The target is the NifB/NifX family molybdenum-iron cluster-binding protein of Parasutterella secunda.

Target sequence: MKIAIPIKNENIYQHFGMAAAFKIYDVVNGQVASTKVEQTNGRGHGAMLDILLAENVNCVICGGIGDGAMQALKQADIKLYAGIDGVADEAVTSLLAGNLQSNLEAACSKHQHAHHGQCQHDNCGQRGDCHCDCGK

Starting nanobody, numbered sequentially along the chain: QVQLVESGGGLVQAGGSLRLSCAASGSFSRILAMGWYRQAPGKQREVVATSYGRGYTYYADSVKGRFTISRDNDKNTVDLQMNNLKPEDTADYYCRALVRGYNGPVLEYWGQGTQVTVSS

Here is the predicted structure of the unmutated complex.
Amino acid sequence: MKIAIPIKNENIYQHFGMAAAFKIYDVVNGQVASTKVEQTNGRGHGAMLDILLAENVNCVICGGIGDGAMQALKQADIKLYAGIDGVADEAVTSLLAGNLQSNLEAACSKHQHAHHGQCQHDNCGQRGDCHCDCGK
Amino acid sequence: QVQLVESGGGLVQAGGSLRLSCAASGSFSRILAMGWYRQAPGKQREVVATSYGRGYTYYADSVKGRFTISRDNDKNTVDLQMNNLKPEDTADYYCRALVRGYNGPVLEYWGQGTQVTVSS
């Protein structure tokens, strides 16, 4: 099982499409067997999904995420834990212990605005009213 | 296996338009992404545009507003409408797909490429 987390330093980066790097955890028999950090390398913010799909990621832990990206992850059968804050390694530990819960309601319910502009991560920046950052 | 067949490249004058098309065929459960990359002489291959699931697309900054990607899930095709072409758009254009097979990993497939030349 592969878990991916957008990071800044050791912390979960709160804007999914703006992350410069992902930390990927390879989990075998309920334990982290290895980790690696994949840089986005200026490939553009919309290419985040490309990294996750190409790396065969099964699960994403993130903070804020826009509706378009959420639906694309769902269509790819990637499990999503959104609205998570703190240290990336600790979130993985909590997930493997069965103690991690998404806050999808907070991320999604804050954007009741009827916008065509669902947050495309490369267009949103770091705004609380931006749909791709859903209050994170 | 999956095969990608491209068409629509050629020579065009600056300011002109061109439409590229790519069709996917073969054995697969789902195509997760389809898009276009390009490589100019002496440069690295770069993403132009990619269509992910429903309504989620990515465009490189250099082509935003000029290029439009569209995907037909019934025919498993992806098209790139290129408008207001510039000499710097001259490159080999490659169709690329991320494909989920039956009981396998997501695999990356590439077309053979089609040359686009924009003359001034």

Every structure and binding outcome here is computed, and nothing has been measured.

What happens when the starting nanobody, the first baseline, receives L32S, Y58A and L98P? Its L32 touches target L53 and A76, Y58 meets target G46 and the R43 backbone, and L98 rests against target L53.

Result: The variant is predicted to bind far more weakly, with no reliable pose. Lost hydrophobic surface and a backbone-constraining proline are plausible causes, but cannot be separated.

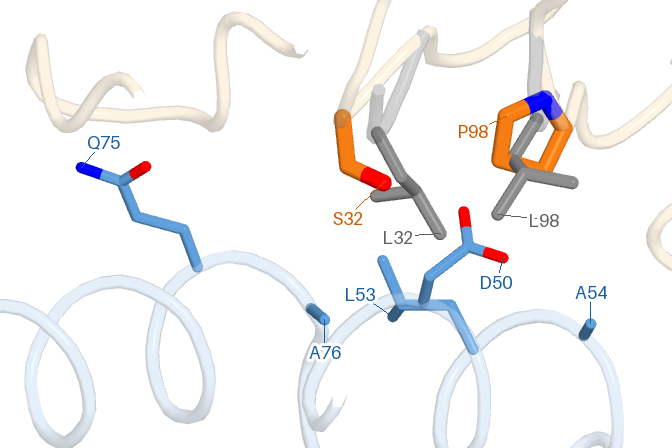
L32S and L98P overlaid on the baseline pose near target L53 and A76, with old side chains gray, new ones orange and target residues blue. The close-ups each come from a single predicted structure, whose polar contacts are dashed; the description keeps to bonds found in a majority of the models.

How does the binder respond to R30T, Y52W and Y56Q? R30 hydrogen-bonds to the target's Q75 backbone, Y52 lies against target L49, D50 and L53, and Y56 covers target L49, G68 and A69.

Result: The combination is predicted to be strongly deleterious, and its placement is uncertain. Reshaping both CDR2 tyrosines may spoil the fit, though R30T could also contribute.

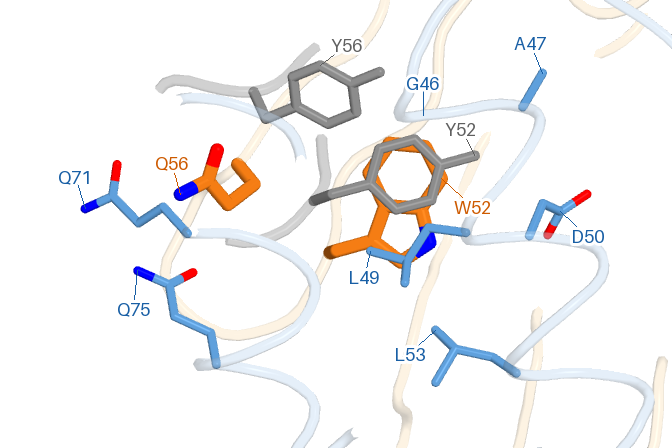
Y52W and Y56Q near target L49, D50 and L53.

What does Y56K do alone, replacing the binder ring that covers target L49, G68 and A69?

Result: Weaker binding is predicted, without a dependable pose. This largely nonpolar patch probably suits a flat ring better than a flexible, charged chain.

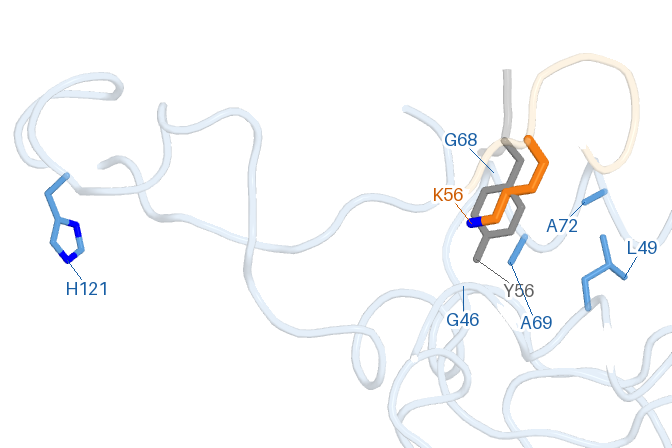
Y56K beside target L49, G68 and A69.

What follows from L98F in CDR3, where the binder's leucine touches target L53?

Result: This variant is predicted to bind more tightly and becomes the baseline. F98 reaches target D50, L53 and A54, while binder R54 gains contact with target Q75. The broader ring likely covers the helix surface more fully.

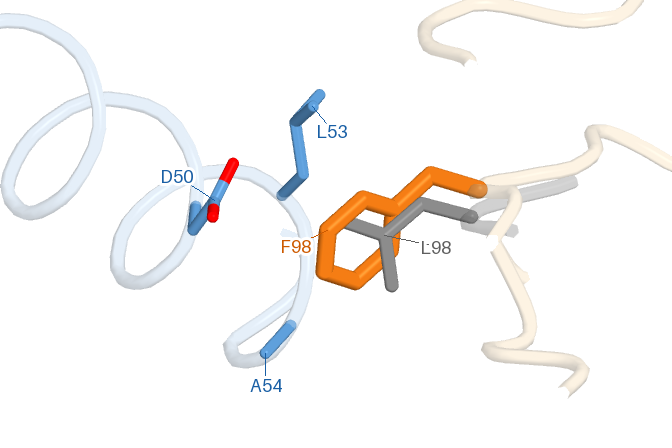
L98F with target D50, L53 and A54.

How do I31V, Y58F and V99I fare together? Binder Y58 now touches only target G46, while I31 and V99 have no lasting contact with the target.

Result: The set is predicted to be beneficial, and all three mutations are carried forward. F58 still meets G46, and the other two stay out of steady contact. The contacts do not explain the gain, and no single mutation can be credited.

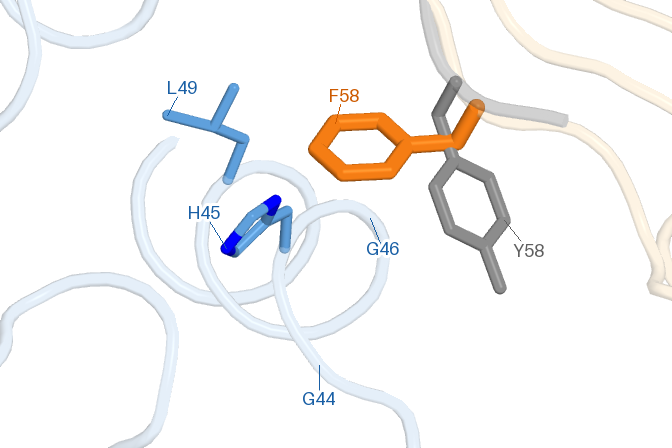
Y58F near target H45 and G46.

What is the effect of L32K, which puts a charge where the binder's leucine meets target L53 and A76?

Result: Much weaker binding is predicted. K32 touches A76, hydrogen-bonds to its backbone and forms a salt bridge with target D77, but leaves L53. Binder R100 also loses its A76 backbone bond, and binder V106 its L53 contact. The new polar bonds apparently cannot repay these losses.

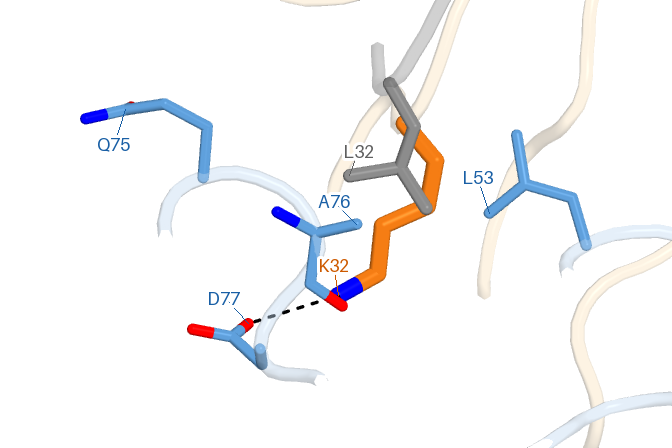
L32K among target L53, A76 and D77.

What changes with V106I? The binder's valine touches target L53 and hydrogen-bonds through its backbone to target N56.

Result: The mutation is predicted to be neutral and is not kept. I106 preserves both interactions, although binder Y56 loses contact with target A72. The extra carbon seems to add little.

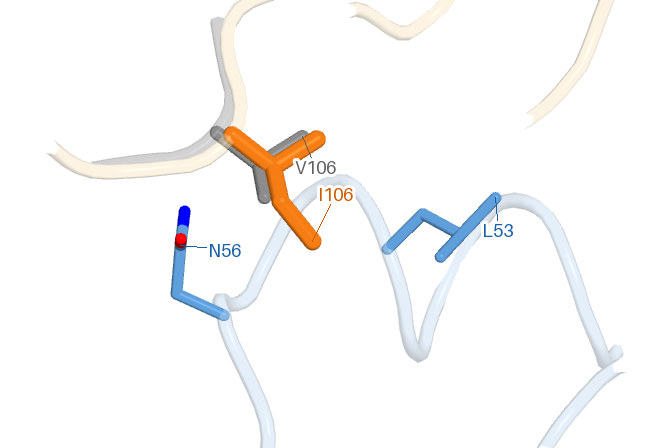
V106I beside target L53 and N56.

And what of P105L, at a CDR3 position that only grazes target N56?

Result: Tighter binding is predicted, making this the new baseline. L105 is just as peripheral, but its neighbor V106 now also nestles against target N56. Removing proline may let the loop settle differently, though that is only an inference.

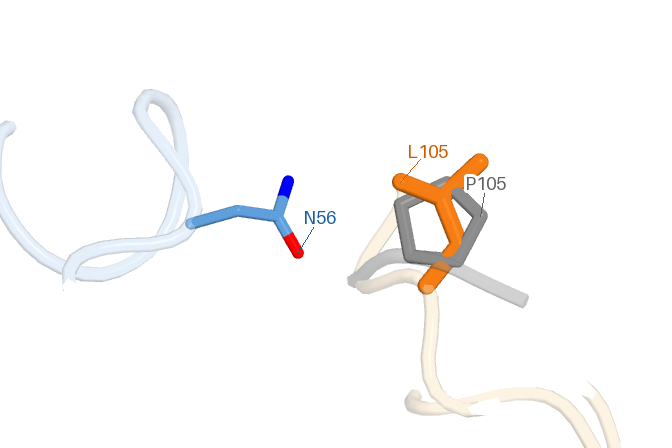
P105L near target N56.

What do Y52G, Y56H and R100E do together? In this baseline, Y52 hydrogen-bonds to target D50 and the G46 backbone while covering L49 and L53. Y56 hydrogen-bonds to target H45 and spans L49, G68, A69 and A72. R100 engages the target's A76 backbone and D77.

Result: They are predicted to be strongly deleterious, leaving no trustworthy pose. Deleting one ring, shrinking another and placing an acid near D77 could each be costly.

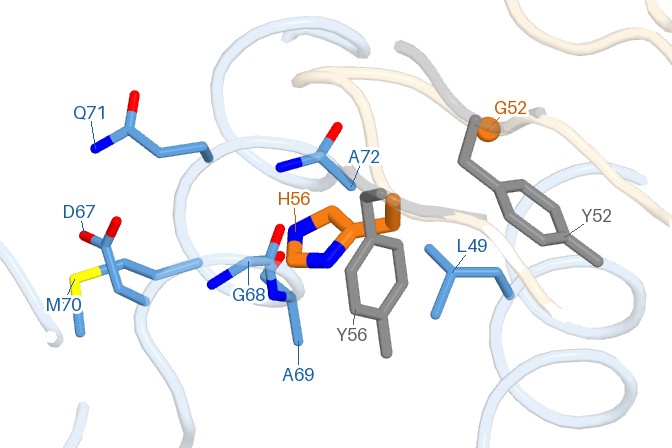
Y56H and Y52G overlaid on the baseline pose near target L49, G68, A69 and A72.

How does CDR2 take G53S, R54E and T57I? Binder G53 brushes target Q75, R54 hydrogen-bonds to Q75 through its own backbone, and T57 makes no steady contact.

Result: Predicted binding is about the same, so the baseline stays. S53 gains contact with target A72, E54 only skims Q75, and I57 remains unengaged. The small gain and loss may offset each other.

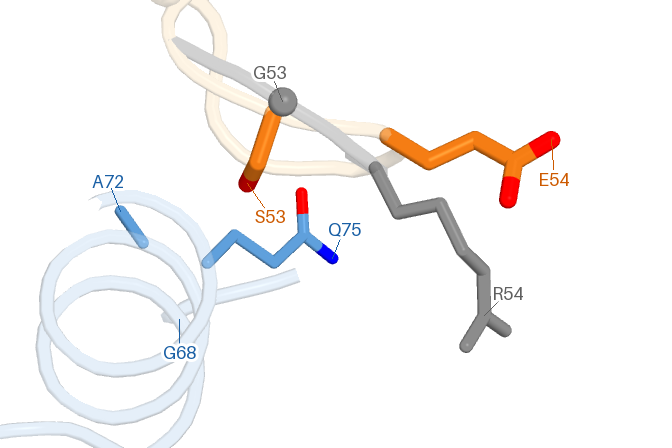
G53S and R54E near target A72 and Q75.

What does T57I do by itself, at that binder position without steady target contact?

Result: It is predicted to be neutral and is set aside. Isoleucine finds no partner either, so its added hydrophobic surface probably goes unused.

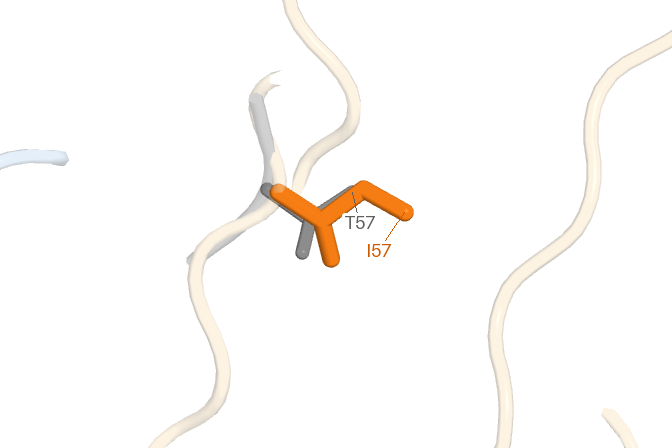
T57I, with no target residue close enough to be drawn.

What comes of R30K? The binder's arginine hydrogen-bonds to the target's Q75 backbone and forms a salt bridge with D77.

Result: Little change in binding is predicted, and arginine stays. Lysine makes both interactions, suggesting that either long, positive side chain can serve.

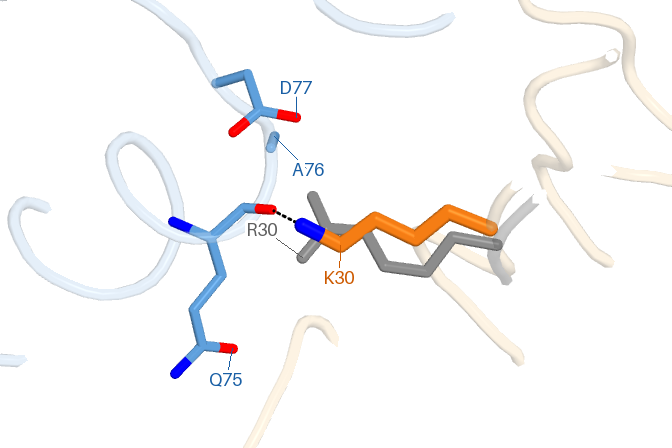
R30K with target Q75, A76 and D77.

What happens with R54E alone, a charge reversal at the binder residue whose backbone bonds to target Q75?

Result: This is predicted to be neutral and is not adopted. The bond survives, presumably because it does not need the side chain. Binder V106 loses its packing against target N56, so that contact alone may count for little.

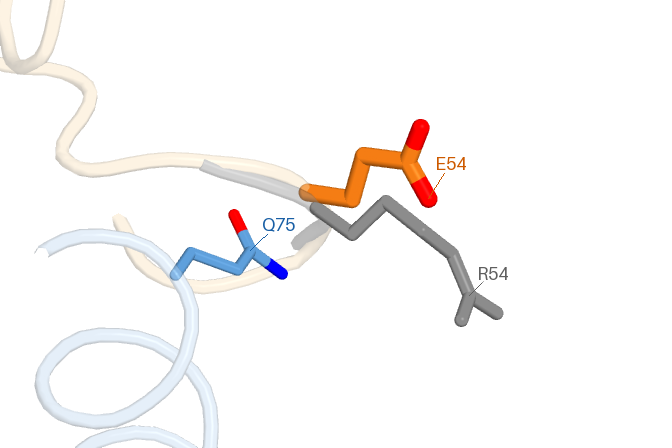
R54E beside target Q75.

How do F58Y, F98R and L105A combine? Binder F58 touches target G46, F98 covers target D50, L53 and A54, and L105 lightly meets target N56.

Result: The variant is predicted to bind far more weakly. Y58 and A105 keep similar contacts, and R98 even adds a salt bridge to D50, while binder V106 packs less against target N56. Arginine may be a poor cover for L53 and A54, but the other two mutations could share the blame.

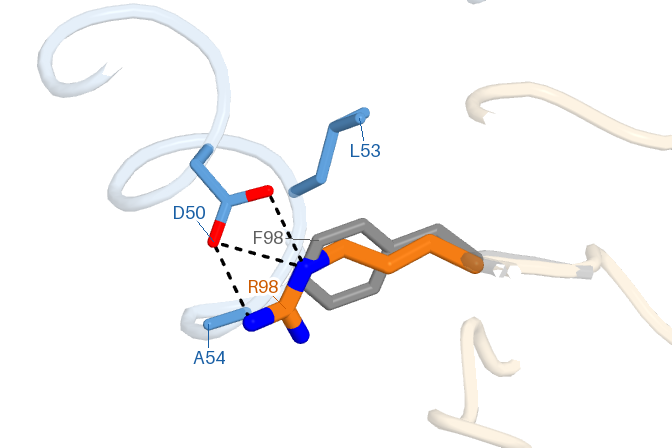
F98R with target D50, L53 and A54.

What about F98I, which trades the binder's ring over target D50, L53 and A54 for a branched aliphatic chain?

Result: A large loss of binding is predicted, and no pose is convincing. With leucine also trailing phenylalanine, this position seems to need a broad, flat shape as well as hydrophobicity.

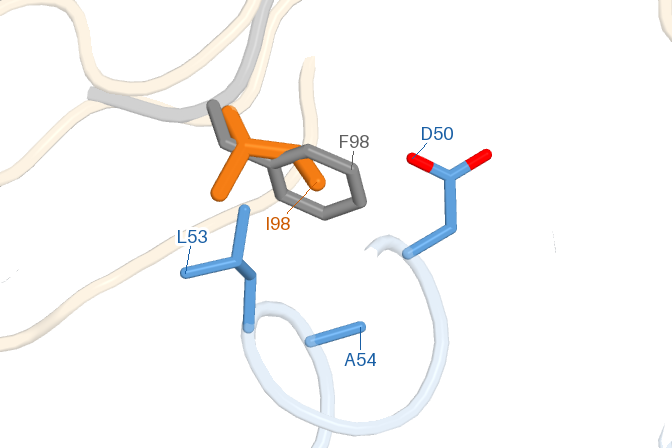
F98I against target D50, L53 and A54.

What does Y52R bring, where the binder's tyrosine covers target G46, L49, D50 and L53 and hydrogen-bonds to G46 and D50?

Result: It is predicted to be strongly deleterious, with the binder's placement unresolved. Arginine could in principle pair with D50, but probably cannot reproduce tyrosine's mix of ring packing and hydroxyl bonding.

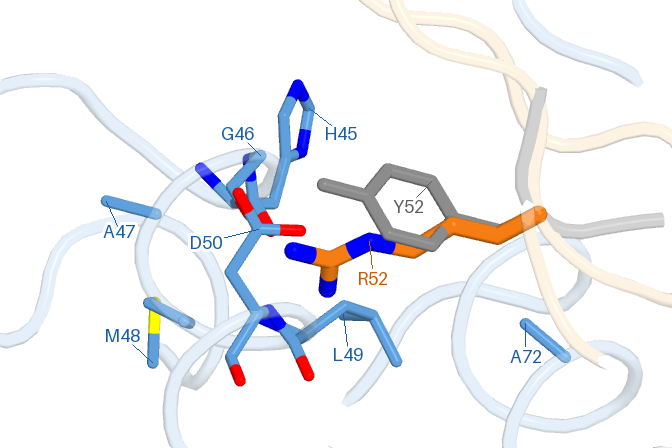
Y52R overlaid on the baseline pose near target G46, L49 and D50.

How do R30K, R54E and V106I behave together? Binder R30 engages target Q75 and D77, the R54 backbone bonds to target Q75, and V106 meets target L53 and N56.

Result: The trio is predicted to be neutral, and the baseline is unchanged. All those contacts persist, in keeping with the tolerance each mutation shows alone.

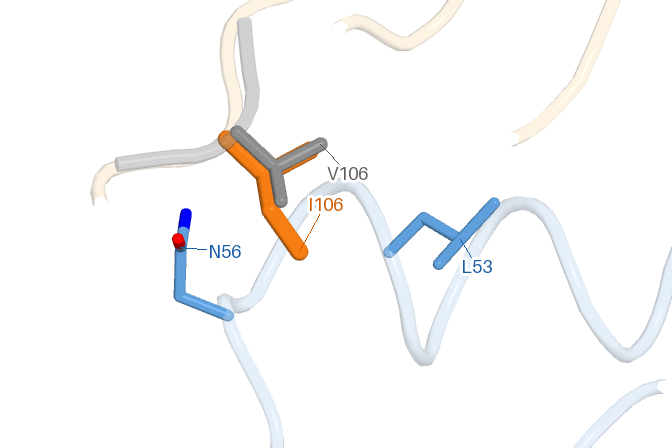
V106I with target L53 and N56.

The best design overall carries I31V, Y58F, L98F, V99I and P105L. It is predicted to bind far more tightly than the start, with a confidently modelled interface.

Final sequence: QVQLVESGGGLVQAGGSLRLSCAASGSFSRVLAMGWYRQAPGKQREVVATSYGRGYTFYADSVKGRFTISRDNDKNTVDLQMNNLKPEDTADYYCRAFIRGYNGLVLEYWGQGTQVTVSS

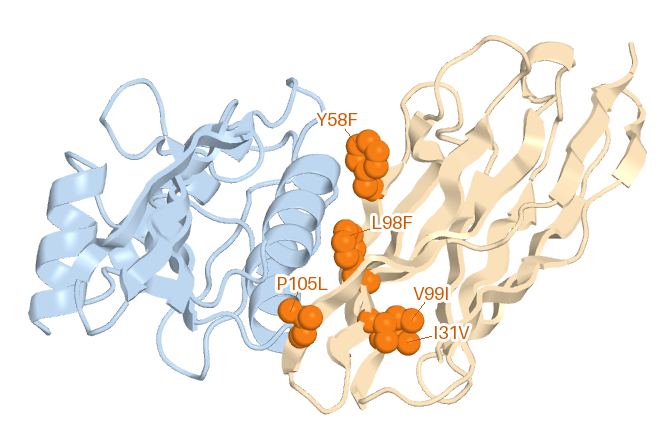
The final complex, with the target pale blue, the binder pale orange and side chains that differ from the start shown as orange spheres.

The predictions favor a binder that covers the target's helical face with rings and nonpolar side chains. Binder Y52 spans target G46 to L53, Y56 covers target L49, G68, A69 and A72, and F98 lies over target D50, L53 and A54. Leucine at binder position 32 and valine or isoleucine at 106 complete the cover of target L53, while F58 meets target G46. Leucine is favored over proline at binder position 105, despite little direct contact.

Polar partners surround this core in the model. Binder Y37, Y52 and R96 engage target D50, while R100 and either arginine or lysine at position 30 pair with target D77. The backbones of binder residues 54 and 106 bond to target Q75 and N56, respectively, and the side chains tried at 54 and 57 matter little.

The predictions argue against positive charges in place of binder L32, Y52 or Y56, and against smaller aliphatic side chains at 98. On this target, an extra salt bridge does not appear to be worth giving up a well-fitted hydrophobic contact.